# Nanobody mutations against a YdeI/OmpD-associated protein

The target is a YdeI/OmpD-associated family protein from Phenylobacterium sp.

Target sequence: MDTLFFPTPADFRRWLAEHHTSQTELSVGFWKVGSGKPSMTWPQSVDQALAHGWIDGVRHRIDEEAYRIRFTPRKASGIWSQVNLKRYVELDALGLIAPAGRAAYQAGKARSRQYSYEKPAEVFTAAELAQFQANAKAWAGF

Starting nanobody, numbered sequentially along the chain: QVQLQESGGGLVQAGGSLRLSCAASGSISSIPQMGWYRQAPGKQREFVAISASGFTIYAGSVKGRFTISRDNAKNTVYLQMNSLEPEDTAVYYCNVVERNRLYWGQGTQVTVSA

Backbone model:
Amino acid sequence: MDTLFFPTPADFRRWLAEHHTSQTELSVGFWKVGSGKPSMTWPQSVDQALAHGWIDGVRHRIDEEAYRIRFTPRKASGIWSQVNLKRYVELDALGLIAPAGRAAYQAGKARSRQYSYEKPAEVFTAAELAQFQANAKAWAGF
Amino acid sequence: QVQLQESGGGLVQAGGSLRLSCAASGSISSIPQMGWYRQAPGKQREFVAISASGFTIYAGSVKGRFTISRDNAKNTVYLQMNSLEPEDTAVYYCNVVERNRLYWGQGTQVTVSA
Repeated sequence: MDTLFFPTPADFRRWLAEHHTSQTELSVGFWKVGSGKPSMTWPQSVDQALAHGWIDGVRHRIDEEAYRIRFTPRKASGIWSQVNLKRYVELDALGLIAPAGRAAYQAGKARSRQYSYEKPAEVFTAAELAQFQANAKAWAGF
Repeated sequence: QVQLQESGGGLVQAGGSLRLSCAASGSISSIPQMGWYRQAPGKQREFVAISASGFTIYAGSVKGRFTISRDNAKNTVYLQMNSLEPEDTAVYYCNVVERNRLYWGQGTQVTVSA
């Protein structure tokens, strides 16, 4: 499995849109801050993965300026962290979730209800939603 | 390991063309990610183009003018640079990502005169 570097989150989004059903994994490379090389950030990569029903794995060092993370499709049996549940809801409210991301969330939510009824995901405030929705380029920059 | 040899740089007038080559040798898998970065004096190194299996990415500033291609039999990546502008003046570096290792060429100078 070869590592791919994505200069922007939009590049990773395009890869996911084209390959998320045909590929079972991807090693994604990241240039560290201070390397002088443009790179998608780790938080940006998580947003793209959430949007397409994928999840990040463990970070591995490449060298002094780069690291990699393995991304895979979310399994229906997989457990969602509260951070990821909150972030999904935020992205969905902004219209940034693709159909595969919605399908993965619904499968994970149904499983979460089976095991826990007492800790619902946090949601955006009205102020947060209004602020993000005022940015007409949110999807293009994503 | 992998060794990279870049060539094809030089001096060209604005509007002209150049073709850069980067030949990779050594222990190489069948289709690694190969690409080009550039660094102008006093600036940070910036992304130019990437070629991977079934996937290409261009920097916005070069899209439509530059074309990345590869010859997998020769383990060589090319950058066809058309409609060159003075702002394209930089040292161009080849990058290869092979078995989760990063390899860089020594760089080749491209100078575009007005």

The structures and binding effects described here, however plausible, are computed rather than measured.

## Leu102Arg

Leu102, in the nanobody's CDR3, rests against the target's Phe5, Trp31 and Ile62. The candidate with arginine here underperforms the starting design in silico. The nanobody adopts a different pose, with Arg102 forming a salt bridge to target Asp92. The original hydrophobic patch probably accommodates a charge poorly, and the starting design remains the running best.

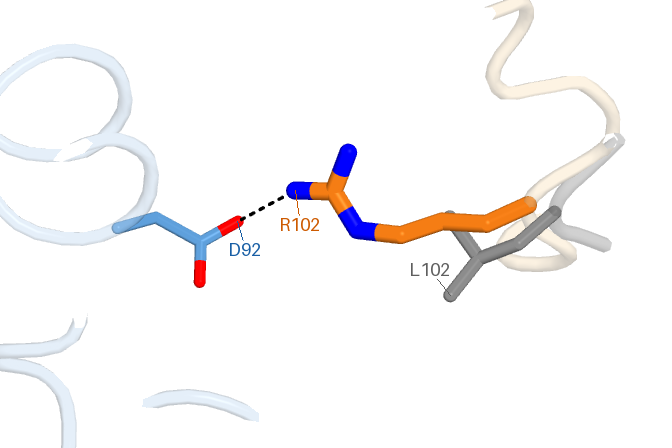
Leu102Arg near target Asp92, with the old binder overlaid on the new pose, the old side chain gray, the new one orange and target residues blue. Throughout, dashed lines are the polar contacts of just the one model drawn; some don't hold up in repeat predictions, and the text doesn't count them.

## Ile57Met

In CDR2, Ile57 contacts the target's Phe6, Pro7 and Asp11. With methionine, the modelled interface improves, making this the running best. Met57 keeps Phe6 and Asp11 but leaves Pro7, while framework Arg45 gains a backbone hydrogen bond to target Gly36. A flexible, unbranched side chain may let the nanobody settle more comfortably.

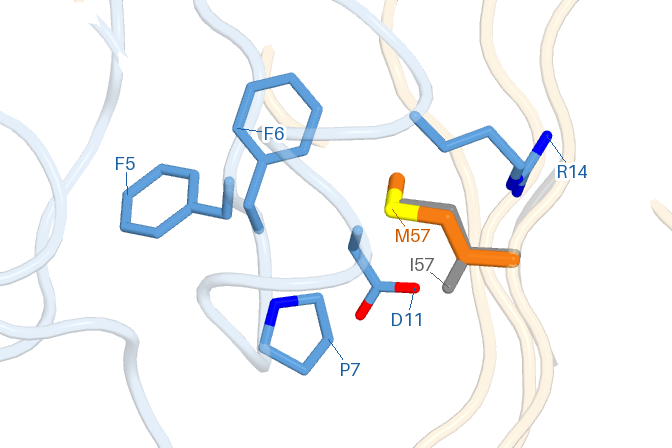
Ile57Met with target Phe5, Phe6, Pro7, Asp11 and Arg14.

## Ile31Lys, Phe55Tyr and Met57Ile

Ile31 in CDR1 only grazes target Asp2, Phe55 in CDR2 lies against target Phe6, Arg14, Trp15 and His19, and Met57 meets Phe6 and Asp11. Together, the three mutations are computed to be unfavorable and are dropped.

Lys31 still only grazes Asp2, Tyr55 retains just Phe6 and Trp15, and Ile57 recovers Pro7. Hydrogen bonds from the nanobody's Arg45 to Gly36 and Thr56 to Arg14 disappear. Undoing Ile57Met probably contributes, but the effects cannot be separated.

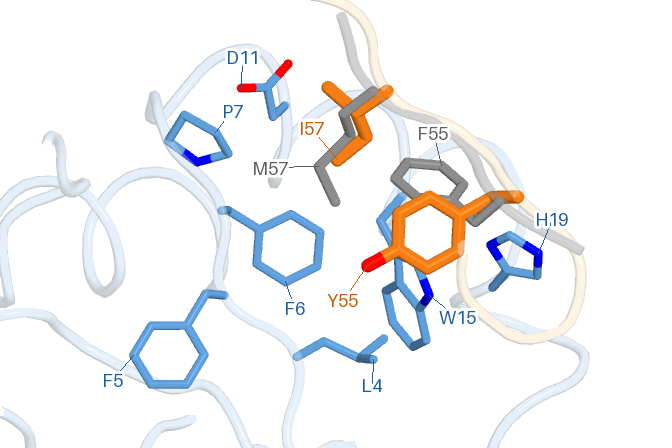
Phe55Tyr and Met57Ile among target Phe6, Pro7, Asp11, Trp15 and His19.

## Thr56Val, Arg99His and Asn100Gly

Thr56 in CDR2 makes a backbone hydrogen bond to target Arg14. In CDR3, Arg99 has no consistent partner and Asn100 leans on target Arg68. The modelled interface deteriorates sharply with this combination, which is discarded.

Val56 preserves the backbone bond and His99 finds no partner, while Gly100 leaves Arg68 and only brushes target Thr3 and Ile62. Arg45 again loses its bond to Gly36. Glycine may remove useful contact and loosen the loop, though no mutation is isolated here.

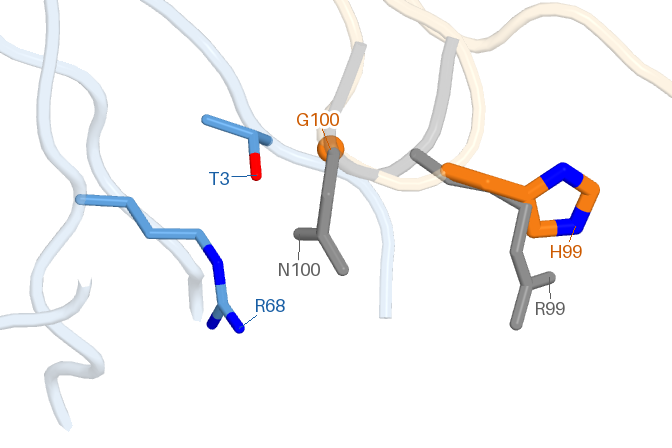
Asn100Gly and Arg99His with target Thr3 and Arg68.

## Gln33Leu

Gln33 in CDR1 touches target Leu4 and hydrogen-bonds to the backbone of Phe5. Leucine is predicted to be very harmful, so glutamine stays. The candidate cannot be placed on the target with confidence. Leucine has no amide to satisfy that backbone, suggesting that the hydrogen bond anchors the pose.

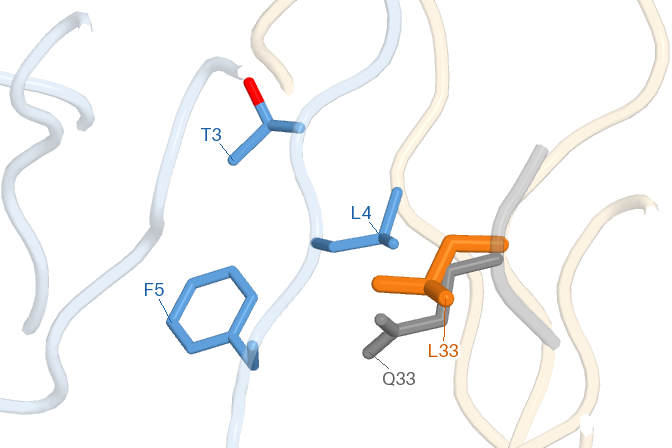
Gln33Leu overlaid on the earlier pose, beside target Thr3, Leu4 and Phe5.

## Phe55Leu

The ring of Phe55 spans the target's Phe6, Arg14, Trp15 and His19. Leucine underperforms in silico and is not kept. It makes only glancing contact with target Leu4, Phe6 and Trp15, probably for lack of reach. The nanobody's Tyr37, Phe47 and Met57 pick up target Lys37, Pro38 and Pro7, respectively, but Arg45 loses its bond to Gly36.

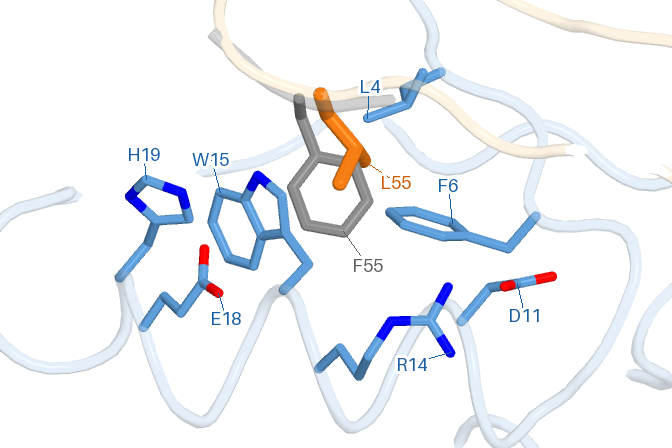
Phe55Leu with target Leu4, Phe6, Arg14, Trp15 and His19.

## Ala52Gly

The methyl group of Ala52 in CDR2 sits against target Leu4. Removing it is computed to be strongly unfavorable, and alanine is retained. No reliable pose emerges. Glycine may both leave a gap beside Leu4 and make CDR2 too flexible.

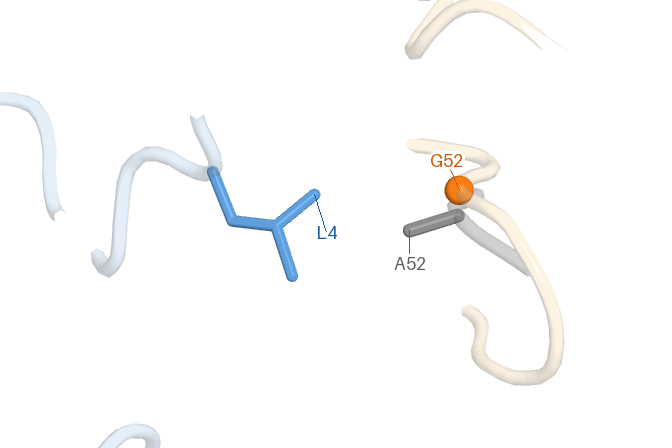
Ala52Gly beside target Leu4.

## Pro32Asn

Pro32 in CDR1 makes no lasting contact with the target. Asparagine is predicted to be helpful and joins Met57 in the running best. Asn32 lies against target Asp2 and hydrogen-bonds to the backbone of Thr3. The gain could come from those contacts or from freeing the loop of proline's constraint.

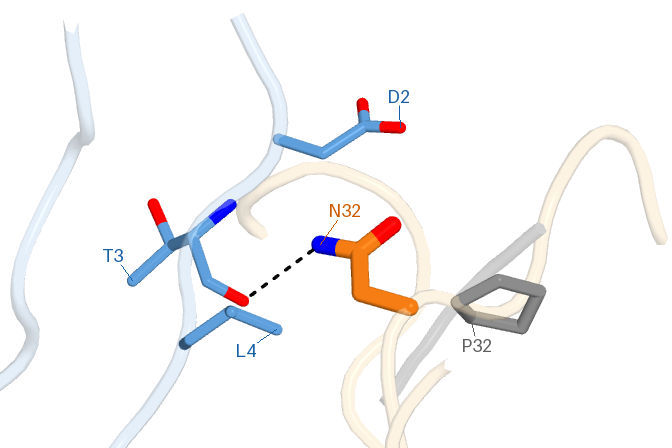
Pro32Asn with target Asp2, Thr3 and Leu4.

## Ser53Lys

Ser53 in CDR2 has no regular partner on the target. Lysine is predicted to be harmless but no better, and the running best stands. Lys53 does form a salt bridge with target Asp2, but such a pair may barely repay the cost of displacing water and ordering a long side chain.

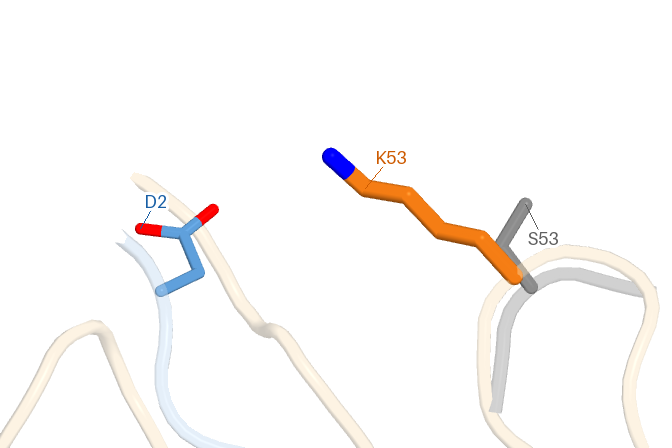
Ser53Lys beside target Asp2.

## Met57Phe

Met57 sits against the target's Phe6 and Asp11. With phenylalanine, the modelled interface deteriorates badly, so methionine remains. Phe57 keeps both contacts and adds target Arg14, but the nanobody's Phe55 loses Phe6 and Arg14, and Gln33 loses Leu4. The rigid ring appears to crowd its neighbor out of position.

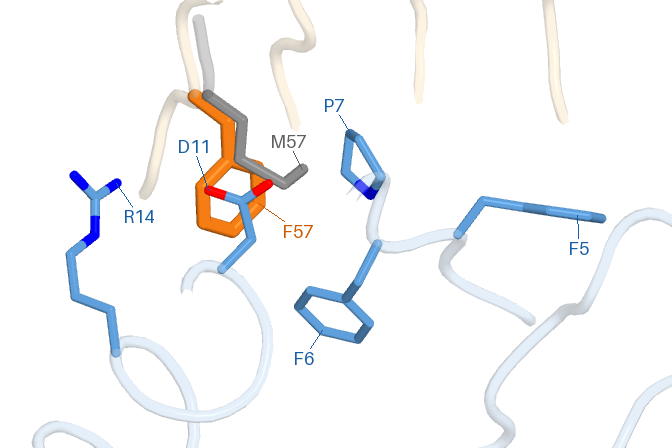
Met57Phe with target Phe5, Phe6, Pro7, Asp11 and Arg14.

## Asn32Asp

Asn32 touches target Asp2 and bonds to the Thr3 backbone. Aspartate is computed to be roughly neutral and is not adopted. It keeps both interactions despite bringing a negative charge close to Asp2, so the repulsion seems tolerable. Elsewhere, Ala52 gains contact with target Leu4 and Tyr37 loses target Pro38.

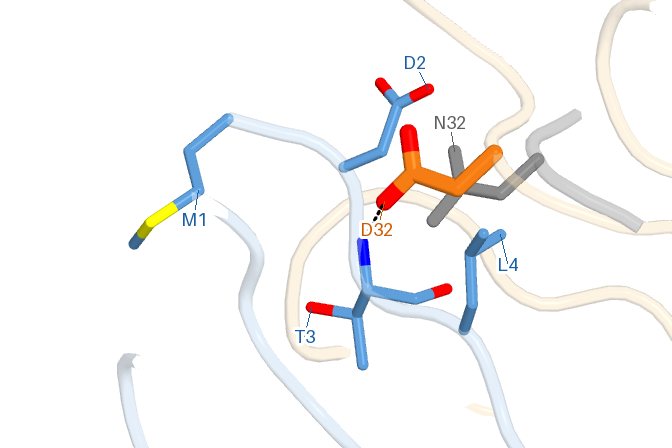
Asn32Asp with target Met1, Asp2, Thr3 and Leu4.

## Ile50Pro

Ile50, at the start of CDR2, makes a hydrophobic contact with target Pro7. The proline candidate underperforms by a wide margin in silico and is set aside. Pro50 has no steady partner, Asn32 loses its bond to target Thr3, and Tyr37 leaves target Pro38. Proline probably distorts the nanobody's strand as well as giving up the contact.

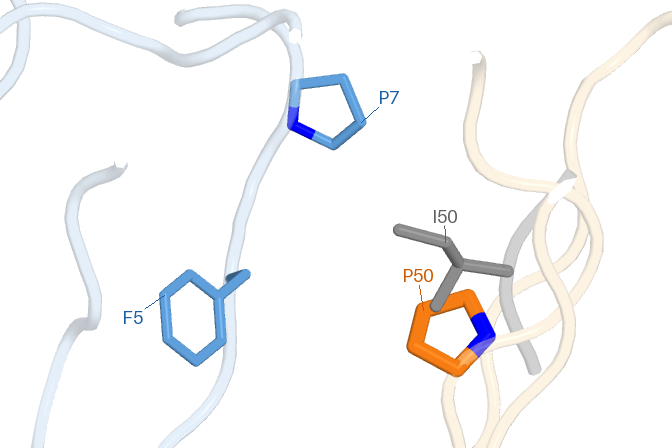
Ile50Pro with target Phe5 and Pro7.

## Asn32Gly

This mutation removes the side chain of Asn32, which meets target Asp2 and bonds to Thr3. The modelled interface is about as good as before, and the running best keeps asparagine. Gly32 merely skims Asp2 and lacks the hydrogen bond, while Ala52 and Phe55 gain target Leu4 and His19. Since asparagine, aspartate and glycine perform alike, the earlier gain probably owes more to removing proline than to that bond.

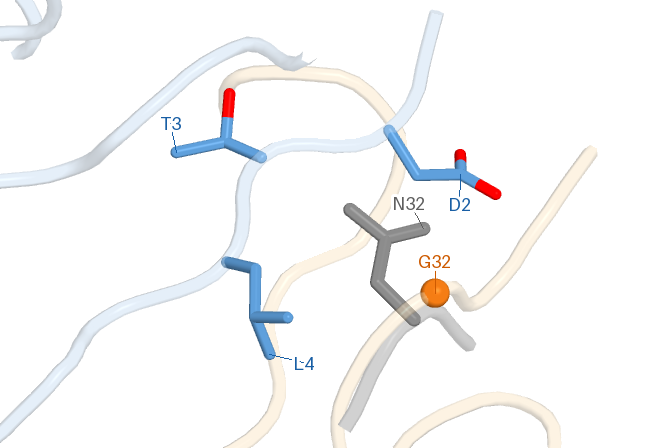
Asn32Gly with target Asp2, Thr3 and Leu4.

## Ser53Lys, Phe55Met and Leu102Ala

In the running best, Ser53 has no steady partner, Phe55 contacts target Phe6, Arg14, Trp15 and Glu18, and Leu102 contacts target Phe5, Trp31 and Ile62. This candidate outperforms it in silico, and all three mutations are carried forward.

Lys53 makes no persistent salt bridge this time. Met55 covers Phe6, Asp11, Arg14 and Trp15, while Ala102 touches only Trp31. The nanobody's Asn32 and Arg45 gain contact with target Thr3 and Pro38, but Tyr37 loses its hydrogen bond to Trp31 and Met57 leaves Phe6. Methionine may reach where leucine could not, and alanine keeps position 102 nonpolar, but no single mutation can be credited.

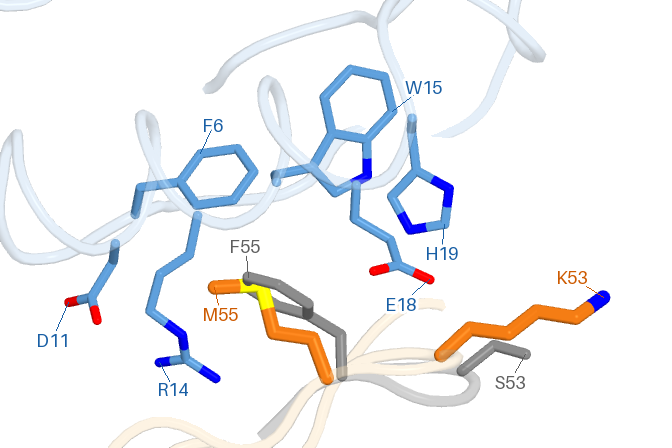
Phe55Met and Ser53Lys with target Phe6, Asp11, Arg14, Trp15 and Glu18.

## Gln33Val

Gln33 now lies against target Leu4 and Phe5, still bonded to the Phe5 backbone. Valine is computed to be highly unfavorable and is rejected. As with leucine, the pose becomes too uncertain to interpret, supporting the inference that hydrophobic contact cannot replace glutamine's hydrogen bond.

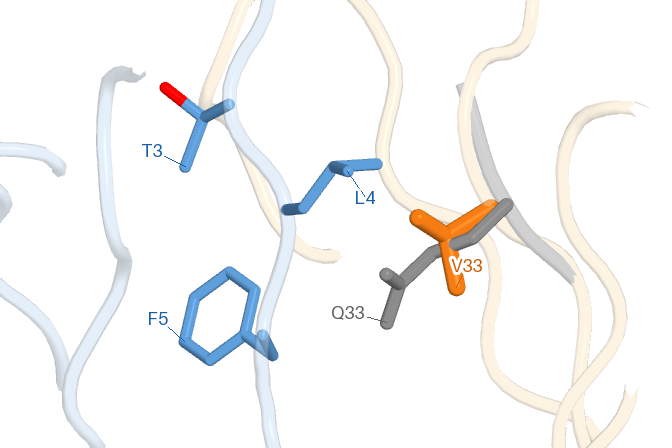
Gln33Val overlaid on the earlier pose, beside target Thr3, Leu4 and Phe5.

## The final design and the target's preferences

The best design overall carries Pro32Asn, Ser53Lys, Phe55Met, Ile57Met and Leu102Ala. Its interface is confidently modelled, and it far outperforms the starting nanobody in silico.

Final sequence: QVQLQESGGGLVQAGGSLRLSCAASGSISSINQMGWYRQAPGKQREFVAISAKGMTMYAGSVKGRFTISRDNAKNTVYLQMNSLEPEDTAVYYCNVVERNRAYWGQGTQVTVSA

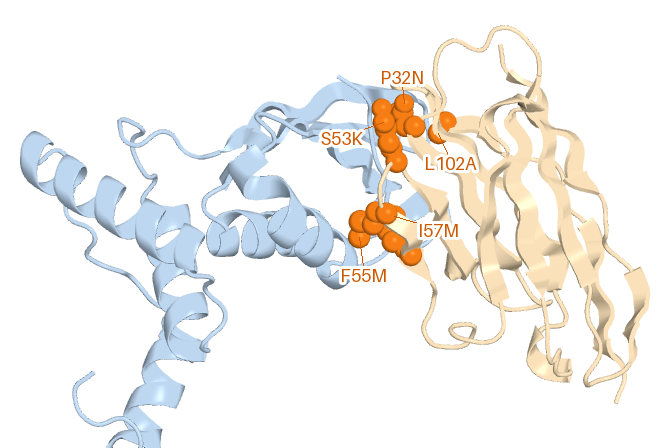
The final complex, with the target pale blue, the nanobody pale orange and the mutated side chains as orange spheres.

The predictions favor a binder that grips the target's N-terminal segment with both hydrogen bonds and nonpolar contacts. Gln33 bonds to the Phe5 backbone, Arg99 and Asn100 bond to Thr3, and Val97, Ile50 and Phe47 cover Phe5 and Pro7. Alanine is preferred to glycine at 52, while position 32 accepts several small residues in place of proline.

Against the target helix bearing Asp11, Arg14 and Trp15, they favor flexible methionine at 57 and a nonpolar side chain with enough reach at 55, either phenylalanine or, in the final combination, methionine. Target Trp31 is covered by the nanobody's Trp104 and a nonpolar residue at 102, which can be as small as alanine in that combination.

The changes to avoid, by these predictions, are aliphatic replacements at 33, proline at 50, glycine at 52, leucine at 55, phenylalanine at 57 and arginine at 102. An added salt bridge is not by itself a sign of better predicted binding.